# Side-chain replacements at a nanobody interface with a cAMP phosphodiesterase

The starting design is a 123-residue nanobody that lies across a helical surface of a cAMP phosphodiesterase from Cyanophyceae. All structures and binding effects described here are computed predictions rather than measurements.

Target sequence: MVGGTVAGFRPQGLVFVPRPFPARLAAVLVGTLSLAPLPSLAQAAAAAKPASMELMNDLSLAAAVNTCELAVESKVPVQSAVLSTAKAITYVVTSRYGGQIGNTTKLQPEQIANGAIIQTVARVKQGCYGKLNATDKKFVDEVMADFEKQVKAQGKKK

Starting nanobody, numbered sequentially rather than by an antibody scheme: EVQLVESGGGLVQPGGSLRLSCAASGFTFSIRAMSWVRQAPGKGLEWIGRIGQDGSTSYNPSLESLVTISRDNSKNTLYLQMNSLRAEDTATYYCARHFLLGGSNPLEDIAYWGQGTTVTVSS

Predicted complex (target, then binder):
Amino acid sequence: MVGGTVAGFRPQGLVFVPRPFPARLAAVLVGTLSLAPLPSLAQAAAAAKPASMELMNDLSLAAAVNTCELAVESKVPVQSAVLSTAKAITYVVTSRYGGQIGNTTKLQPEQIANGAIIQTVARVKQGCYGKLNATDKKFVDEVMADFEKQVKAQGKKK
Amino acid sequence: EVQLVESGGGLVQPGGSLRLSCAASGFTFSIRAMSWVRQAPGKGLEWIGRIGQDGSTSYNPSLESLVTISRDNSKNTLYLQMNSLRAEDTATYYCARHFLLGGSNPLEDIAYWGQGTTVTVSS
């Protein structure tokens, strides 16, 4: 068996996923459950709680791991990967957590995205930075230097 | 090295229109919120408005009907369209780049300033 790469290829909604709902079967199940609408139950279940800091730490870690793999293995620019994952994190916080993180008031989507960019880039700097090309290193350094400048400026005001 | 270079200033008659441009370089323009700020002779800084990385805008309420901010990320350029100009709009107009994280005061969130371009509204 050509199992080296295939054996490492886990069934997660791909060709060999024995547990995934087939598209037709999943559509039927979702369709029947959706067509028997329980909007009051879904609304009650979706009553937003703020995203925990633990959740945000895990999301930024996943974003950084993904960014590093794309940049190192596939030569996708770090900027492109970070912006894409920041949009994903923003979607989760706004759609599932009322736009709130920890004890904050409701954040605007741009605020969530910008925080995600900084956290993800900070983790990229701690992780795969040494393997990045010059352009990607410059982007990472730009984001971190700007954040450090802002922290210093805000600290002086307080 | 961050550079913000404004252009398009000059003399314009009352009631006229003007479009200012700001050429940005030395940073990743597409992820930065940008602002326009003006300073009339002998006066303090007056924030005009802000445009986010997603194109969303917010304006100084006193100027909102007179100005439009736009951006072109493919050209690294910020624009200010001004209409129905008055003598009191005579000022130096600055392009400004925000820190990535915003705060509550637009002027306090500005990390870099351009050199400015002068607009004179005179009959």

All three binding loops take part. In CDR1, Thr28 and Ile31 rest against target Phe139, while Arg32 pairs with target Glu142 and Asp146. CDR2 faces target Glu110 and Asn114. CDR3 places Leu100 and Leu101 against target Ile118 and extends to target Lys149 and Lys157. Each trial modifies, and is compared with, the incumbent, meaning the best design so far.

## CDR2 and its polar partners

The first trial, Q53K, is expected to help. Binder Gln53 hydrogen-bonds to target Asn114, and lysine preserves that bond, although the backbone of binder Leu100 loses its bond to target Asp146. These contacts do not explain the gain, but a positive charge may suit the neighbourhood of target Glu110. Lys53 is carried forward.

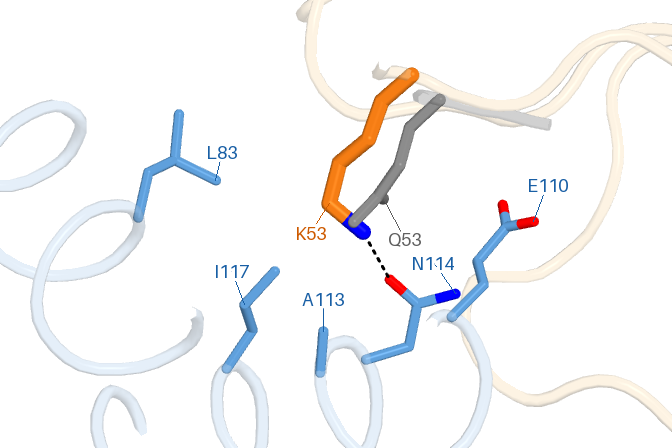
Q53K, with the old side chain gray, the new one orange, and target residues including Glu110 and Asn114 blue. Here and below, any dashes link polar atoms that lie close in one sampled model; the text goes by what most predictions agree on, which may be fewer bonds.

R50N is expected to hurt severely. Binder Arg50 forms a salt bridge with target Glu110, whereas the asparagine variant cannot be placed reliably on the target. A short, neutral amide probably lacks the reach and charge to serve this acid, which also lies close to the like-charged binder Asp54.

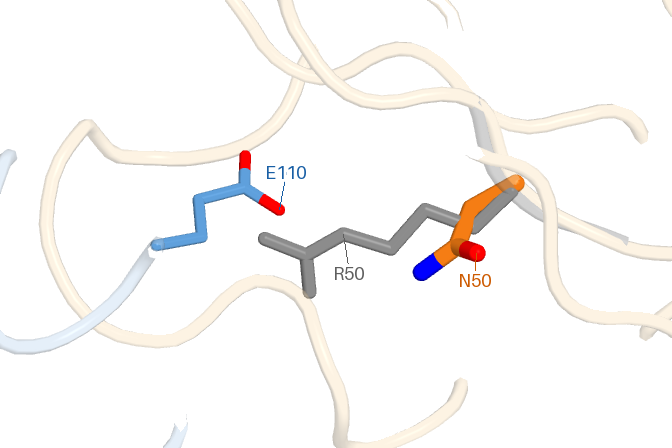
R50N laid onto the incumbent's pose, beside target Glu110.

## Along CDR3

With E108G, the change is expected to hurt greatly. Binder Glu108 pairs with target Lys157 in the incumbent, and no dependable binding geometry emerges with glycine. Removing the whole side chain may also loosen the loop, so the loss cannot be assigned to charge alone.

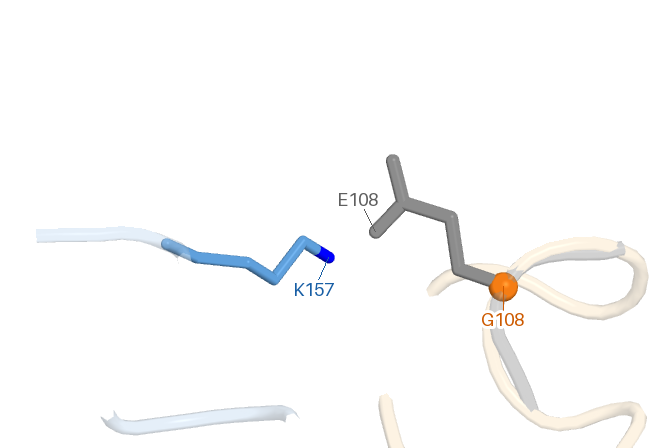
E108G superimposed on the incumbent, near target Lys157.

The replacement L101N is expected to hurt badly. Binder Leu101 lies against target Asn114, Ile118 and Phe147, and its backbone bonds to target Gln150. With asparagine, the arrangement of the complex becomes uncertain. The two side chains are similar in size, which suggests that this largely hydrophobic patch is a poor home for a polar group.

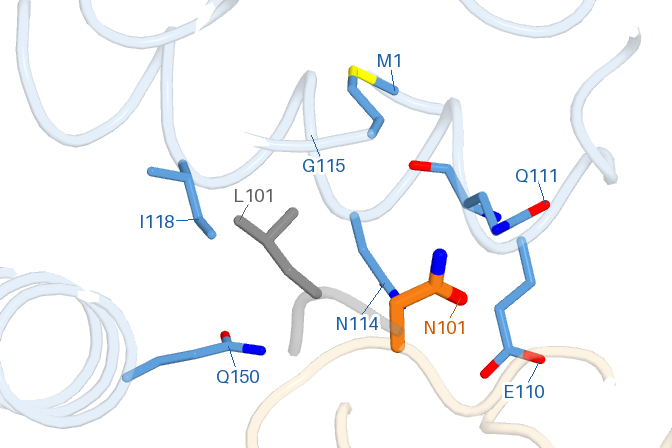
L101N laid onto the incumbent's pose, among target Asn114, Ile118 and Gln150.

A return to position 108, E108Y, is expected to hurt by a wide margin. Tyrosine cannot reproduce the salt bridge to target Lys157, and the variant has no convincing docked position. A bulky ring may disturb the loop as much as glycine does, though by different means.

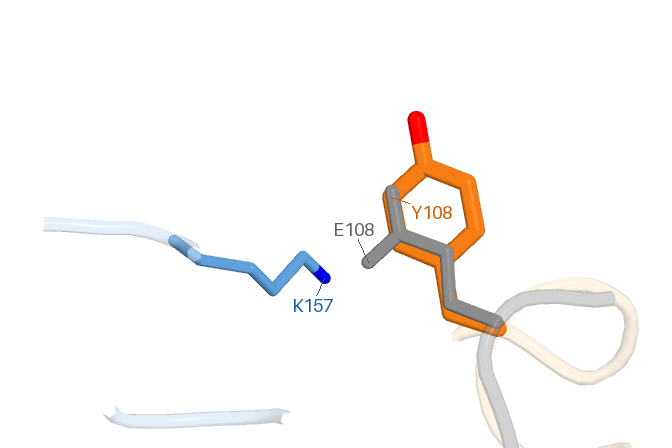
E108Y overlaid on the incumbent, with target Lys157.

Little change is expected from Y112Q, and it is not retained. The hydrogen bond from binder Tyr112 to target Lys149 gives way to a glancing contact. Binder Leu100 regains its backbone bond to target Asp146, but Arg97 loses its salt bridge there, and binder Arg32 no longer leans on that aspartate or pairs with target Glu142. These changes may roughly offset one another.

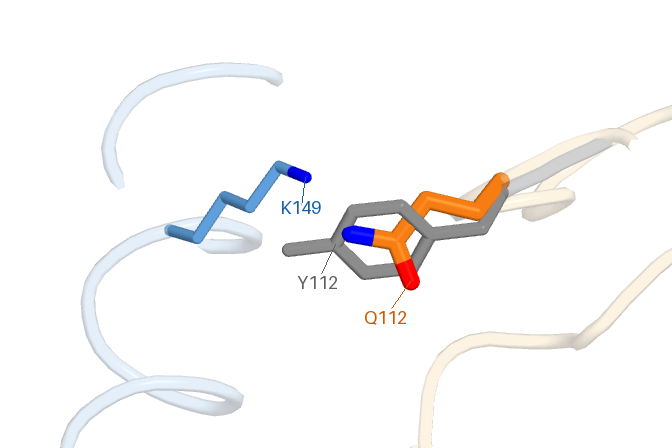
Y112Q beside target Lys149.

L101S is expected to hurt. Serine keeps the backbone bond to target Gln150 but gives up leucine's contacts with target Asn114, Ile118 and Phe147. Recovery of the bond between binder Leu100 and target Asp146 does not compensate. Both polar replacements thus point to a need for nonpolar bulk at position 101.

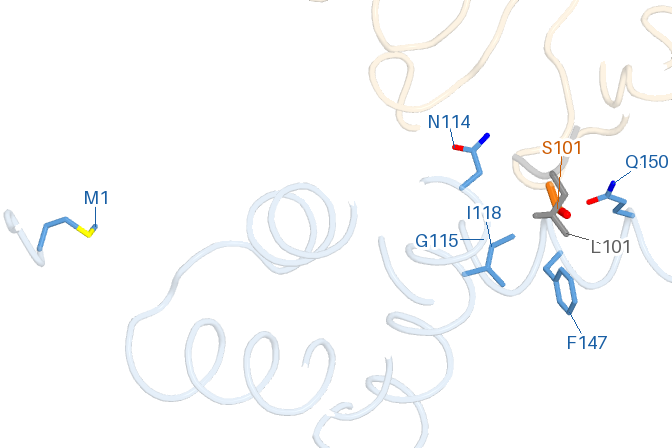
L101S with target Asn114, Ile118, Phe147 and Gln150.

## CDR1 across hydrophobic and acidic surfaces

In CDR1, I31M is expected to hurt considerably. Binder Ile31 sits against target Leu83 and Phe139. Methionine keeps both and also reaches target Gln79 and Ile117, but the nanobody shifts. The longer chain may displace the binder from a better fit, so touching more residues is not necessarily an advantage.

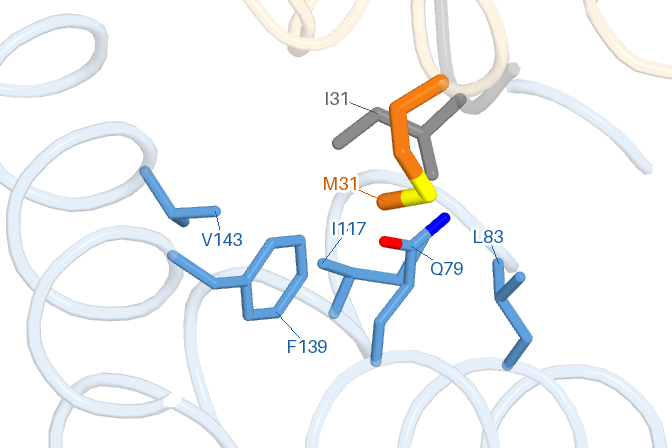
I31M among target Gln79, Leu83, Ile117 and Phe139.

One residue along, R32Y is expected to help greatly. Binder Arg32 forms salt bridges with target Glu142 and Asp146, whereas tyrosine lies against both and hydrogen-bonds to Glu142. The nanobody moves here too: binder Ser30 loses its bond to target Gln79, while binder Leu100 settles against target Asp146 and regains its backbone bond there.

A plausible reading is that the rigid ring fits this surface better, while its hydroxyl still satisfies an acid. Exposed salt bridges often yield little net benefit, because both charges must shed water to pair. The incumbent becomes Q53K+R32Y.

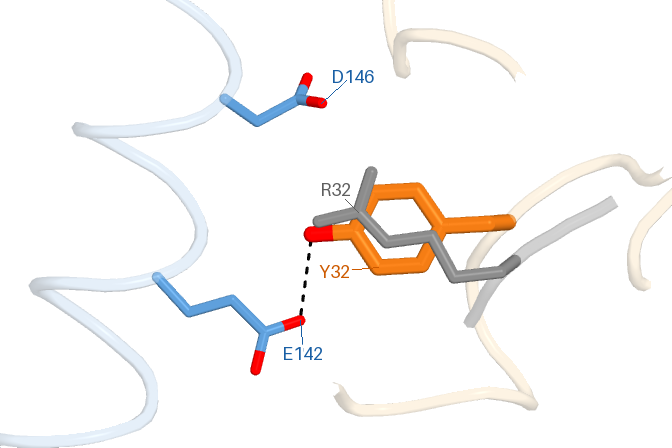
R32Y beside target Glu142 and Asp146.

## The centre and flanks of CDR3

L100W is expected to hurt severely. Binder Leu100 nestles among target Asn114, Ile118, Val143 and Asp146, with backbone bonds to Asn114 and Asp146. The tryptophan variant yields no trustworthy complex, probably because its double ring is too large for this space.

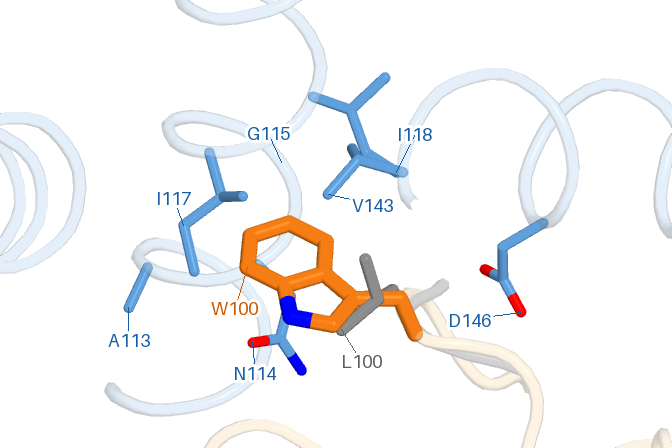
L100W laid onto the incumbent's pose, with target Asn114, Ile118, Val143 and Asp146.

E108Q is expected to leave binding about the same, so glutamate stays. The salt bridge to target Lys157 is exchanged for a backbone hydrogen bond to the same residue. Charge therefore seems dispensable here, and a glutamate-like shape may be what glycine and tyrosine lack, although those were tried on an earlier incumbent.

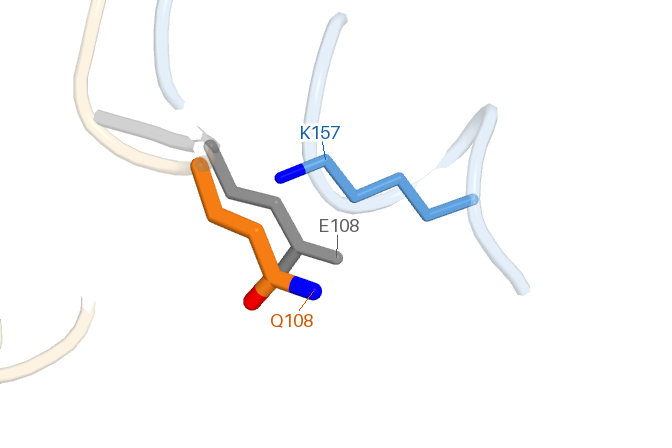
E108Q with target Lys157.

The next trial, A111K, is expected to hurt substantially. Binder Ala111 only grazes target Lys149, and lysine finds no lasting partner. Binder Tyr112 switches from resting on Lys149 to hydrogen-bonding with it, binder Leu100 loses its packing against target Asp146, and binder Ser30 regains its bond to target Gln79. Repulsion between the lysines or crowding at the loop's base could account for the penalty.

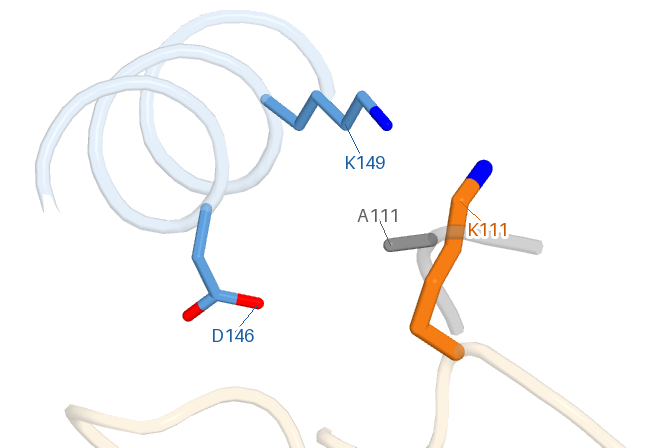
A111K near target Asp146 and Lys149.

No appreciable effect is expected from N105K, and the incumbent stands. Neither asparagine nor lysine engages the target consistently at this binder position, which probably explains the tolerance of an added charge.

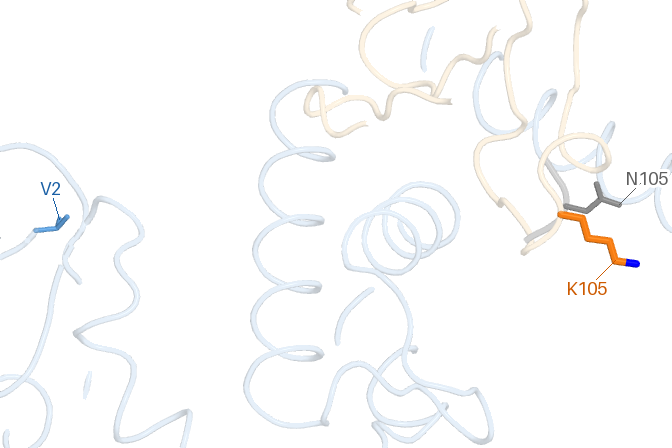
N105K with target Val2.

L100F is expected to hurt. Phenylalanine preserves both backbone bonds and the contacts with target Asn114 and Ile118, but leans on target Ile117 in place of Val143 and Asp146. Binder Ile31 and Tyr32 lose their packing against target Leu83 and Asp146, respectively. Binder Leu101 gains contact with target Asn114, while its bond to target Gln150 passes to binder Gly102. As with tryptophan, the ring appears to fit less well than branched leucine.

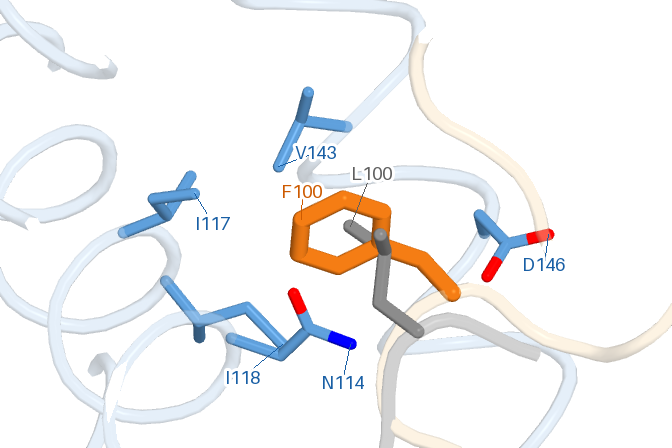
L100F among target Asn114, Ile117, Ile118, Val143 and Asp146.

## Neighbours of binder Tyr32 and Leu100

At the edge of CDR1, A33H is expected to hurt greatly. Binder Ala33 scarcely reaches target Glu110. Histidine presses against it, while binder Leu100 loses its close fit with target Asp146. The added bulk may gain a peripheral contact at the expense of a central one.

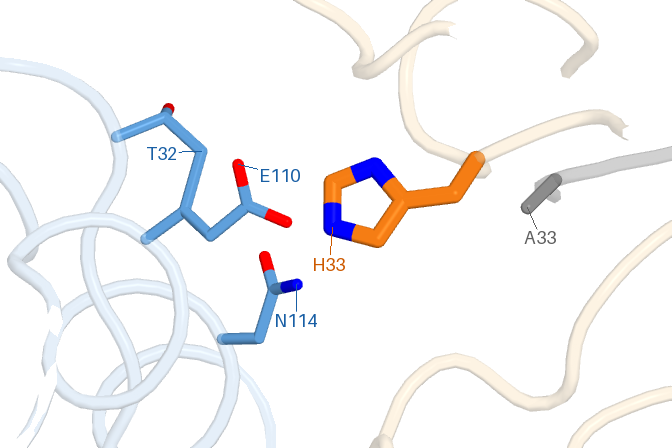
A33H with target Thr32, Glu110 and Asn114.

In CDR3, F99Q is expected to hurt badly. Binder Phe99 lies along target Lys149 and Gln150, whereas glutamine contacts Asp146 and Gln150. Binder Leu101 gains packing against target Gln150, but binder Tyr32 and Leu100 lose theirs against target Asp146, and the salt bridge from binder Glu108 to target Lys157 breaks. The ring probably covers the aliphatic stems of its polar partners and helps position the surrounding residues.

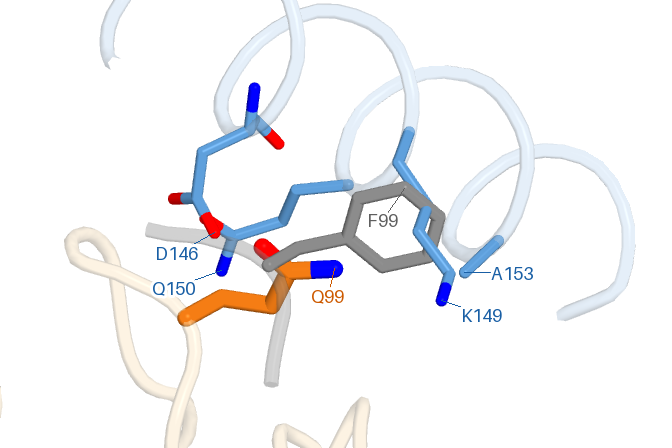
F99Q among target Asp146, Lys149, Gln150 and Ala153.

## The interface as a whole

The best design is Q53K+R32Y. Its interface is modelled with confidence, and it is predicted to bind far better than the starting nanobody.

Final sequence: EVQLVESGGGLVQPGGSLRLSCAASGFTFSIYAMSWVRQAPGKGLEWIGRIGKDGSTSYNPSLESLVTISRDNSKNTLYLQMNSLRAEDTATYYCARHFLLGGSNPLEDIAYWGQGTTVTVSS

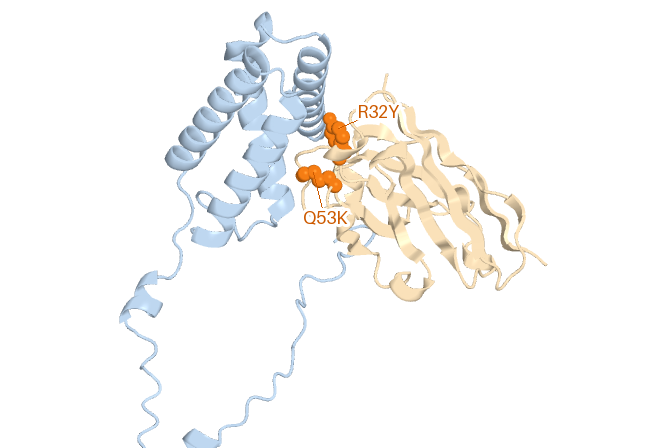
The final complex, with the target pale blue, the binder pale orange, and the Q53K+R32Y side chains as orange spheres.

The predictions favor a hydrophobic CDR3 core, with the ring of Phe99 along target Lys149 and Gln150, and leucines at 100 and 101 around target Ile118. In CDR1 they favor branched Ile31 against target Leu83 and Phe139, Tyr32 across target Glu142 and Asp146, and a small residue at 33. In CDR2 they favor positive side chains, with Arg50 paired to target Glu110 and Lys53 bonded to target Asn114.

Binder position 108 is predicted to accept glutamate or glutamine, and positions 105 and 112 tolerate the replacements tried. The changes to avoid, on this computed evidence, are polar residues at 99 or 101, aromatic rings at 100, glycine or tyrosine at 108, a short neutral residue at 50, and longer or bulkier side chains at 31, 33 and 111.